User: At this site on NYN domain-containing protein, a bacterial protein, what stands out first is an acidic side chain on a helix, beside a strand with a largely nonpolar face. Here are the two chains to start from.
Target sequence: MMTKQQKLAVLIDAENVSHTLIRSILLRAACYGSLIVKRAFADWSRPGMRRFKTVLHHHAIEPVHLFSYTPGLNAMDLVNTGQFDGVCLVSSDSDLTPLAFCLRREGVRVYGFG
Starting binder: DTVDVVQIGKRLFVPYPPKNLTLEIDLKQKKDNGIIRPKFEWDDEKYELEVDLKNKTLIDQNGKVYKFTIKKR

This is the structural model for those sequences.
Amino acid sequence: MMTKQQKLAVLIDAENVSHTLIRSILLRAACYGSLIVKRAFADWSRPGMRRFKTVLHHHAIEPVHLFSYTPGLNAMDLVNTGQFDGVCLVSSDSDLTPLAFCLRREGVRVYGFG
Amino acid sequence: DTVDVVQIGKRLFVPYPPKNLTLEIDLKQKKDNGIIRPKFEWDDEKYELEVDLKNKTLIDQNGKVYKFTIKKR
């Protein structure tokens, strides 16, 4: 019997994580709760983001287009108003550590993947 | 058609349903009588939308109109 009561938002820094890792990251994140929101942040106009777009559709990930890319800050703004028990932050960038710390001070559970 | 727009601080998150895409719009930018015209590229096509904050409409380049409400969070 499995209980998935924790509501998680998955926030993906798509410019700093390989699209090839997304499936495995989502499988691992699902072990911690229900992934009720999956969002990927990037300047989607960039040609290098084309392969990541195919992953978005396959995993029902909502793209959020950034006109001026600023990693970390946009994710914190979204989480501050969300109805979530926790957040899965997905990035290979070590700059997520300050964001994780800030979210934890606000009482939000944070899981890091990357 | 309607969309649900979310405002967080000075950032507006505007869904564009035909592409299953959400636009993060900075509200500090200059507006033309309450209108913002974000430009972006998706699937090798260029888009220019019209976001009217007074009338709460989103109009795409094909003339399709989406009414919205803003939920502040």
How does the binder meet that acid?

Model: The acid is the target's Asp77, and the binder's Arg11 forms a salt bridge with it while Ile8 packs alongside. The binder's strand 3 pairs with the target strand around Pro63 and His65, with Leu21 on Pro63 and Leu23 on His65 and Phe67. Phe40 and Pro38 also cover Phe67. At the far end, the binder's Asp44 pairs with the target's Arg50. These structures, and every verdict on binding below, are computed rather than measured, so real binding remains unknown.

User: Take T22Q first. The binder's Thr22, in strand 3, hydrogen-bonds to the target's Glu62 and pairs through its backbone with Pro63 and His65. Will the target be bound less tightly after this edit?

Model: Yes, less tightly, by prediction, so the starting design remains the running best. The model no longer places residue 22 reliably. Glutamine is longer and more flexible than threonine, which may suit this tight strand pairing less well.

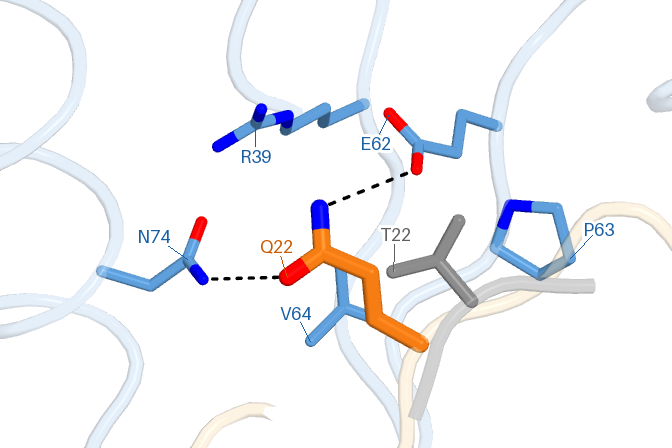
Close-up of T22Q, with the old side chain in gray, the new one in orange and the target's residues, including Glu62 and Pro63, in blue. The close-ups each come from a single predicted structure, whose polar contacts are dashed; the text follows the consensus of the predictions, so the two can differ.

User: Next is D43M. The binder's Asp43 sits in a loop and makes only slight contact with the target's Lys53. Which better describes this candidate: a stronger binder than the running best, or a weaker one?

Model: A much stronger binder, by prediction, and it becomes the running best. Met43 now packs against the target's Arg50 and Lys53, although the neighbouring Trp42 gives up its own contact with Lys53. A likely reason is that methionine's long, nonpolar side chain can lie along the carbon-rich stems of those two basic residues.

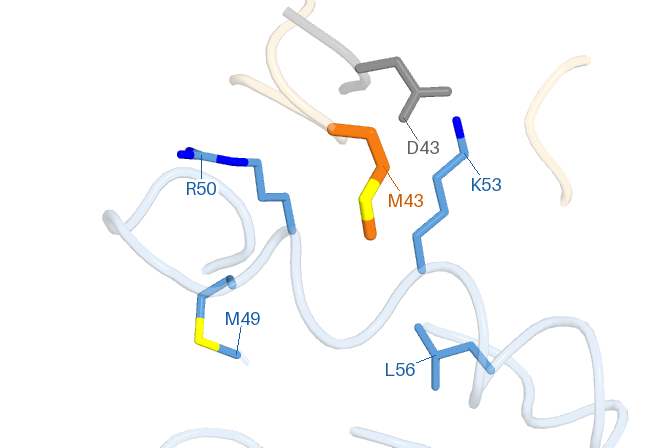
Close-up of D43M beside the target's Arg50 and Lys53.

User: Now I25V + E41P. The binder's Ile25, in strand 3, only grazes the target's Phe67. Glu41, in strand 4, packs on Ser45 and hydrogen-bonds to it through the backbone. What is the binding consequence?

Model: Strongly reduced binding is predicted, and the running best stays. Neither new residue has a dependable position in the model. Proline lacks the backbone N–H that strands use for pairing, so it is the likelier culprit, but the two edits are not separated here.

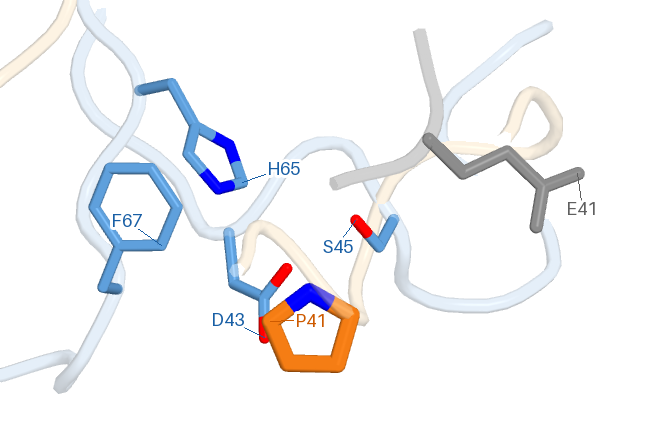
Close-up of E41P laid onto the earlier design's pose, near the target's Ser45 and Phe67.

User: Consider F40H + M43Q. The binder's Phe40, in strand 4, packs on the target's His65 and Phe67, while Met43 covers Arg50 and Lys53. Does this pair damage binding?

Model: It does; predicted binding suffers badly, and the running best is kept. The model settles on no reliable placement for either residue. Both edits put a more polar side chain where a nonpolar one was packing, which probably weakens those contacts, though the share owed to each is unknown.

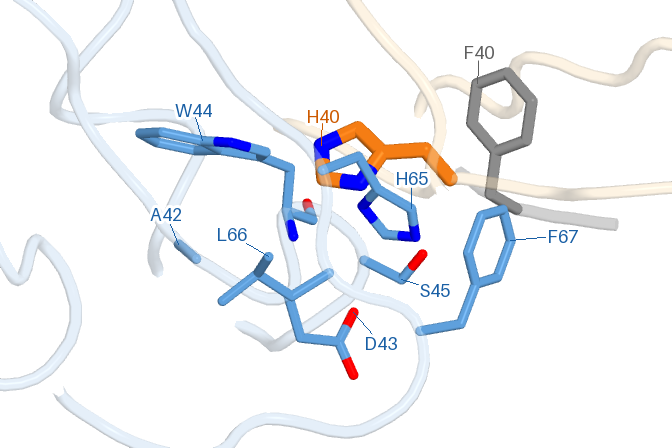
Close-up of F40H laid onto the earlier design's pose, near the target's His65 and Phe67.

User: What about L21M + T22E? The binder's Leu21 packs on the target's Pro63, and its neighbour Thr22 has the Glu62 and backbone hydrogen bonds described earlier. Will the target be bound less tightly?

Model: Yes, far less tightly, according to the prediction, so the running best is unchanged. Contacts at both positions become uncertain. Like glutamine, glutamate is longer than threonine, and its negative charge may also be unwelcome near the target's Glu62. The part played by L21M can't be told from this pair.

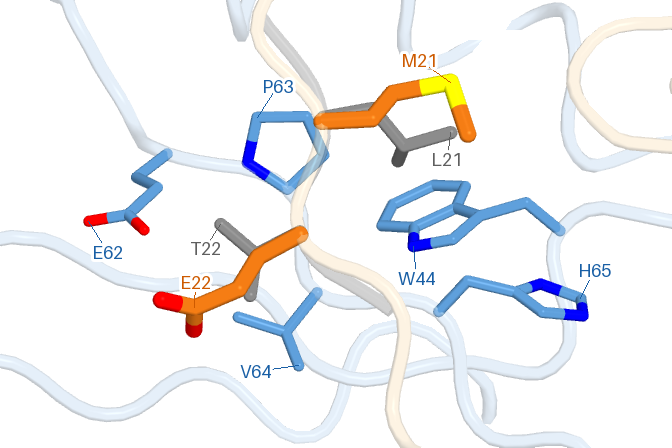
Close-up of L21M and T22E laid onto the earlier design's pose, near the target's Glu62 and Pro63.

User: Then E24D + R73Y. The binder's Glu24, in strand 3, pairs by backbone with the target's His65, packs on Leu66 and hydrogen-bonds to Asn74. Arg73, at the chain's end, packs on Thr81. Is this candidate a stronger binder than the running best, or a weaker one?

Model: A weaker one, by prediction; the running best holds. Asp24 keeps its contacts with His65 and Leu66 but loses Asn74, perhaps because its side chain is shorter. Tyr73 still packs on Thr81. Elsewhere, the binder's Phe13 loses its packing on the target's Val64. The edits came together, so neither can be blamed alone.

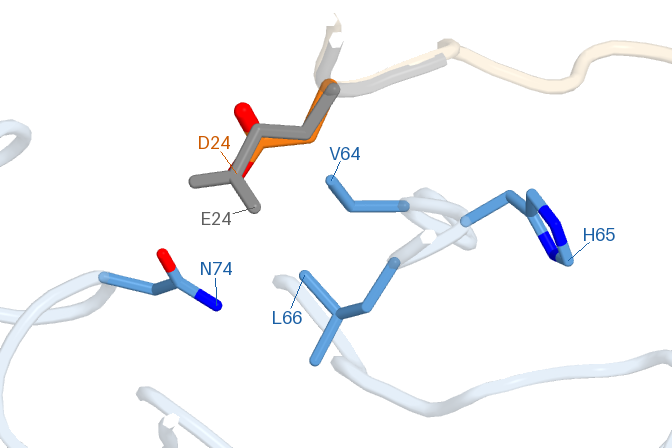
Close-up of E24D near the target's His65, Leu66 and Asn74.

User: Next, F13L + D44Y. The binder's Phe13, in strand 2, packs on the target's Val64, and Asp44, in a loop, forms the salt bridge with Arg50. Summarise the consequence for binding.

Model: Reduced binding is predicted, and the running best stays in place. Leu13 has no lasting contact with the target, plausibly because it is smaller than phenylalanine. Tyr44 packs on Arg50 but cannot replace the lost charge pairing. Which change costs more is unresolved.

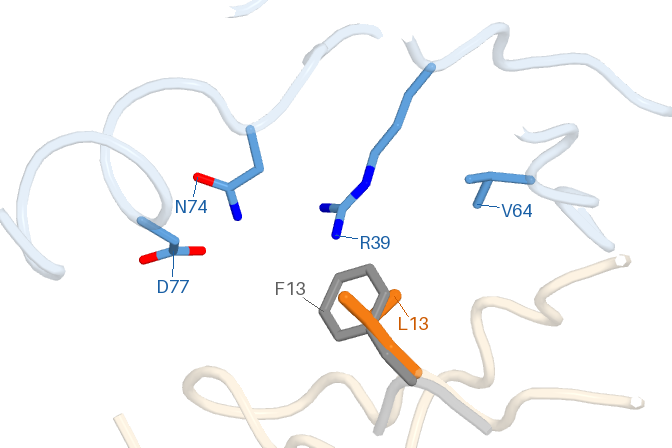
Close-up of F13L near the target's Val64 and Asp77.

User: E41S returns to the binder's Glu41, which packs on the target's Ser45 and hydrogen-bonds to it through the backbone. Does this edit damage binding?

Model: It doesn't; predicted binding is stable, and the running best still carries Glu41. Ser41 continues to pack on Ser45 and keeps a backbone hydrogen bond to it, though one backbone pairing drops out. The contact seems to depend more on the backbone than on glutamate's side chain.

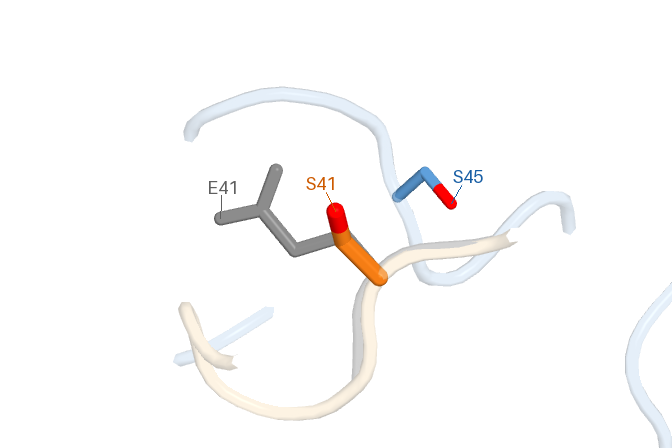
Close-up of E41S beside the target's Ser45.

User: Now F13W + E41S. The binder's Phe13 packs on the target's Val64, and Glu41 has the same Ser45 contacts as before. Will the target be bound less tightly?

Model: No, more tightly, by prediction, and this candidate becomes the running best with both edits. Trp13 packs on the target's Arg39 and Phe41, while Ser41 behaves as it did alone. Since E41S by itself changed little, the gain probably comes mainly from tryptophan's larger aromatic surface.

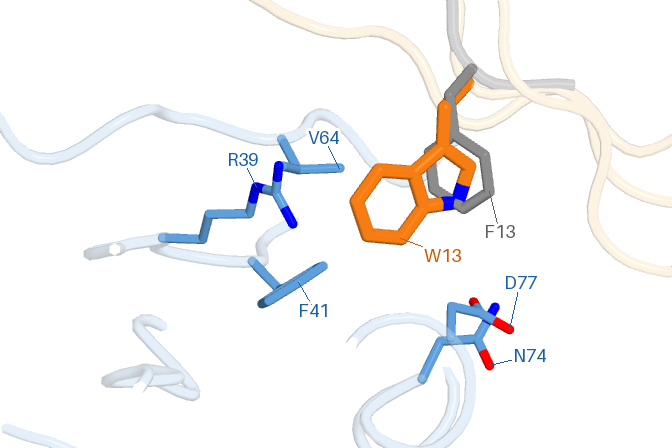
Close-up of F13W near the target's Arg39, Phe41 and Val64.

User: Try L23N + F40Y. The binder's Leu23 and Phe40, on adjacent strands, both pack on the target's His65 and Phe67. A stronger binder than the running best, or a weaker one?

Model: A much weaker one, the prediction says, so the running best remains. Neither replacement is placed with confidence. Asparagine is polar and a poor substitute for leucine against Phe67, which may account for much of the loss, but the effect of F40Y is not isolated.

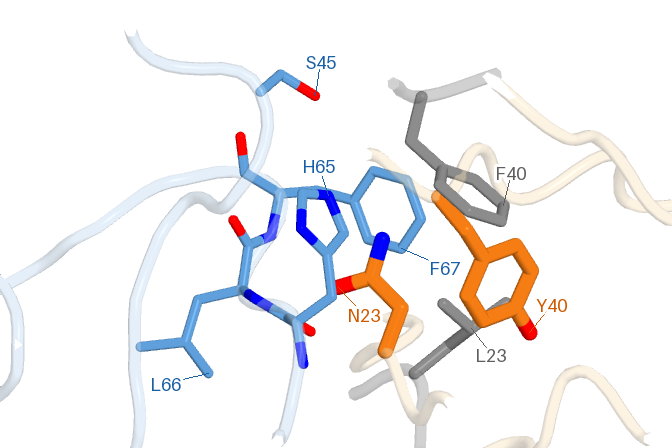
Close-up of L23N and F40Y laid onto the earlier design's pose, near the target's His65 and Phe67.

User: D44E alters the binder's Asp44, which forms a salt bridge with the target's Arg50. What does it do to binding?

Model: Predicted binding is essentially unaltered, and the running best keeps Asp44. Glu44 retains the salt bridge and also packs on Arg50. The two acids carry the same charge, which fits the similar result.

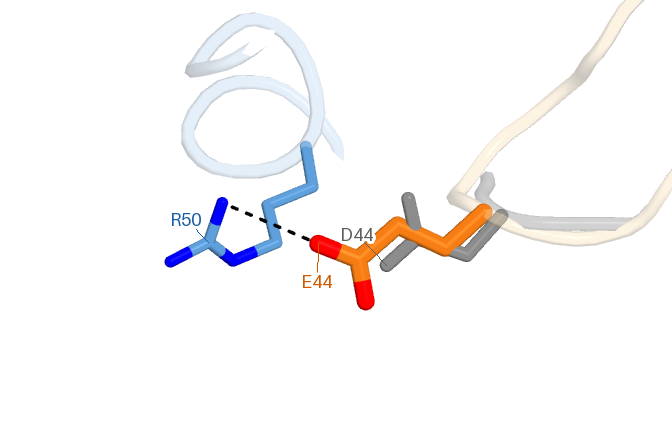
Close-up of D44E beside the target's Arg50.

User: R73Q changes the binder's last residue. In the running best, Arg73 has no lasting contact with the target. Is binding damaged?

Model: It isn't; binding is predicted to hold steady, and the running best stays as it is. Gln73 only brushes the target's Asn80 and Thr81, and the binder's Thr22 loses some packing on Val64. A residue with so little contact probably has little to lose.

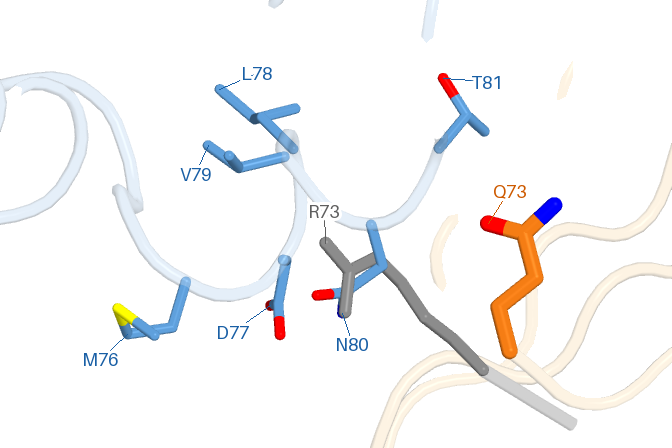
Close-up of R73Q near the target's Asn80 and Thr81.

User: W42Y comes next. The binder's Trp42, in strand 4, packs on the target's Trp44 and Pro63. Will the target be bound less tightly?

Model: No, about equally tightly, by prediction, and Trp42 stays in the running best. Tyr42 packs on the same two residues, and the binder's Met43 gains contact with the target's Trp44. Either aromatic side chain appears able to cover this patch.

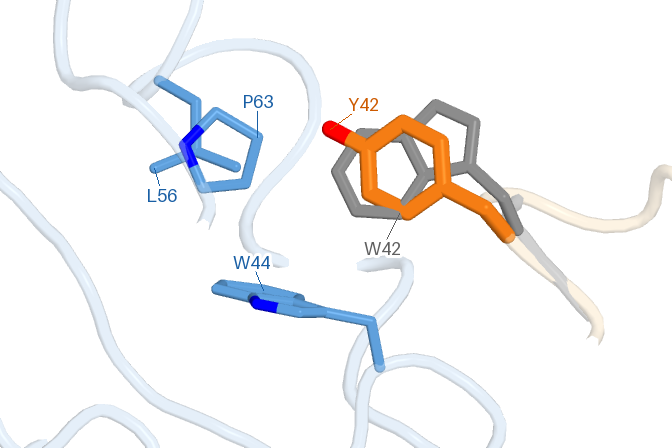
Close-up of W42Y near the target's Trp44 and Pro63.

User: Consider L21V + M43Y. The binder's Leu21 packs on the target's Pro63, and Met43 on Arg50 and Lys53. Which way does this candidate go, stronger or weaker?

Model: Much weaker, by prediction, leaving the running best unchanged. Val21 still packs on Pro63, and Tyr43 keeps Lys53 but loses Arg50. Those modest changes in contact don't explain so large a drop, and the two edits cannot be told apart.

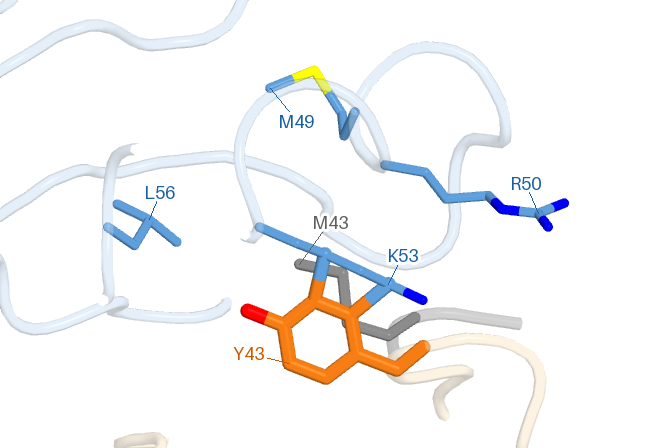
Close-up of M43Y near the target's Arg50 and Lys53.

User: L21R changes Leu21 alone, the binder residue that packs on the target's Pro63. Summarise the consequence.

Model: Greatly reduced binding is predicted, and the running best is retained. The model finds no reliable position for Arg21. A charged side chain is probably a poor match for the nonpolar contact that leucine makes with Pro63.

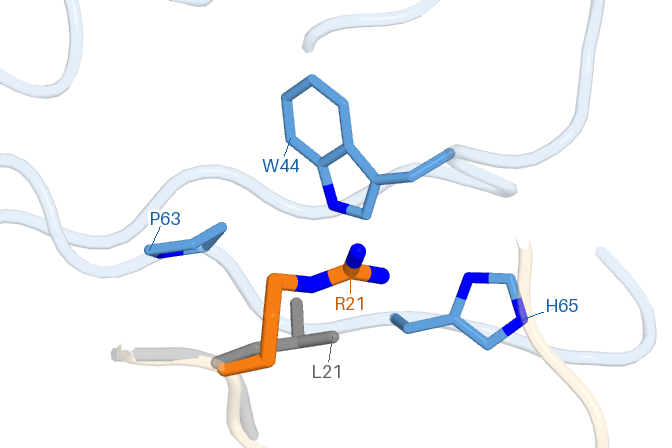
Close-up of L21R laid onto the earlier design's pose, near the target's Trp44 and Pro63.

User: Now W13Y + E24I. The binder's Trp13 packs on the target's Arg39 and Phe41. Glu24 packs on Leu66 and pairs by backbone with His65. Does this pair damage binding?

Model: It doesn't; predicted binding is stable, and the running best is kept. Tyr13 switches to the target's Asp77, packing on it and hydrogen-bonding to it. Ile24 keeps the His65 pairing and packs on Phe41, Val64 and Leu66. The binder's Ile8, Asp26 and Gln29 also gain contacts, with the target's Met76 and Tyr69. Why these additions bring no net gain isn't clear; losing tryptophan's contacts may offset them.

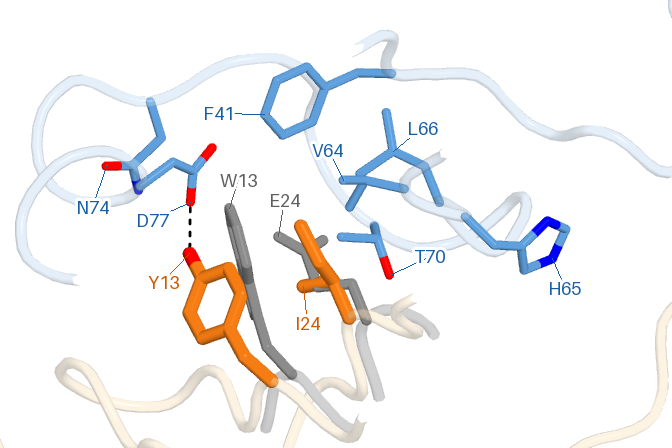
Close-up of W13Y and E24I near the target's Phe41, Leu66 and Asp77.

User: N20D alters the binder's Asn20, at the start of strand 3, which only grazes the target's Pro63. Is the target bound less tightly?

Model: No, about equally tightly, by prediction, so the running best keeps Asn20. Asp20 grazes Pro63 in the same way. With so slight a contact, the added charge seems to matter little.

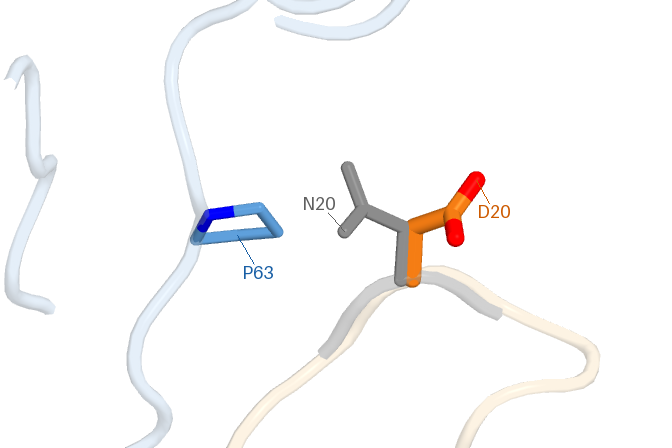
Close-up of N20D near the target's Pro63.

User: Next, E24L + D44E. The binder's Glu24 packs on the target's Leu66 and pairs by backbone with His65, while Asp44 forms the salt bridge with Arg50. A stronger binder than the running best, or a weaker one?

Model: A stronger one, by prediction, and both edits enter the running best. Leu24 keeps the contacts with His65 and Leu66, Glu44 keeps the salt bridge and packs on Arg50, and Trp13 adds packing on the target's Val64. D44E alone made little difference, so Leu24 is the likelier source of the gain, its nonpolar side chain suiting Leu66. It was not tested alone, however.

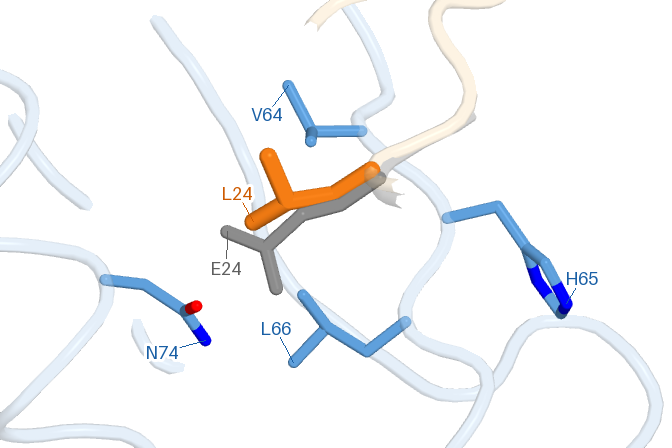
Close-up of E24L near the target's Val64, His65 and Leu66.

User: And R11E? The binder's Arg11, in strand 2, forms the salt bridge with the target's Asp77. What follows for binding?

Model: Strongly reduced binding is predicted, and the running best stands. Glu11 puts a negative charge close to the negative Asp77, so repulsion probably replaces attraction. Leu24 gains packing on Val64, but that doesn't make up for it.

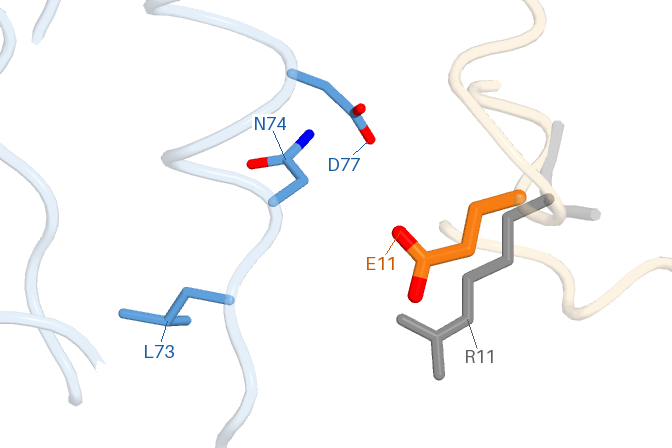
Close-up of R11E near the target's Asn74 and Asp77.

User: Which design is the overall best, then?

Model: It is the E24L + D44E candidate, which also carries D43M, F13W and E41S from earlier rounds. It is predicted to bind far better than the starting design.
Final binder: DTVDVVQIGKRLWVPYPPKNLTLLIDLKQKKDNGIIRPKFSWMEEKYELEVDLKNKTLIDQNGKVYKFTIKKR

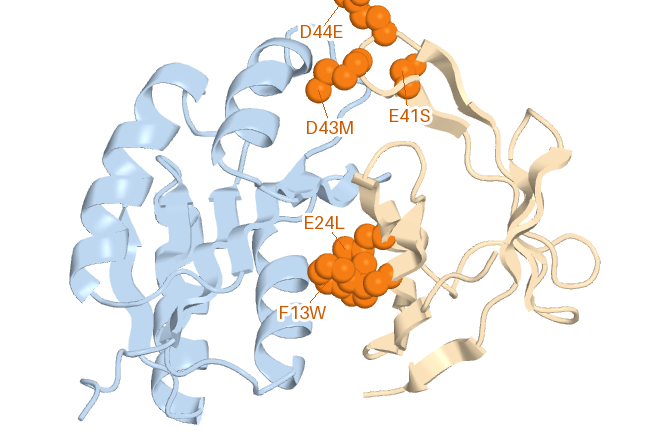
The whole final complex, with the target in pale blue, the binder in pale orange and the side chains that differ from the start as orange spheres.

User: What does this target want from a binder?

Model: The predictions favor a nonpolar centre with matched charges around it. Against Pro63, His65 and Phe67 of the target, they favor keeping Leu21, Leu23 and Phe40. Arginine at 21 is costly on its own; the other changes at these three positions were tried only in losing pairs. Thr22 is best left alone, since longer side chains do worse there.

Position 13 favors a large aromatic, with tryptophan the best seen, and position 24 appears to favor leucine over an acid. Position 42 accepts tryptophan or tyrosine. Position 43 favors methionine over aspartate beside Arg50 and Lys53, while glutamine and tyrosine appeared there only in losing pairs.

For charge, keep Arg11 facing Asp77, and an acid at 44 facing Arg50. Position 41 tolerates serine or glutamate, but proline there is a risk. Positions 20 and 73 touch the target lightly and matter less, at least for N20D and R73Q. Above all, avoid placing a negative charge against Asp77 or a charged side chain against Pro63.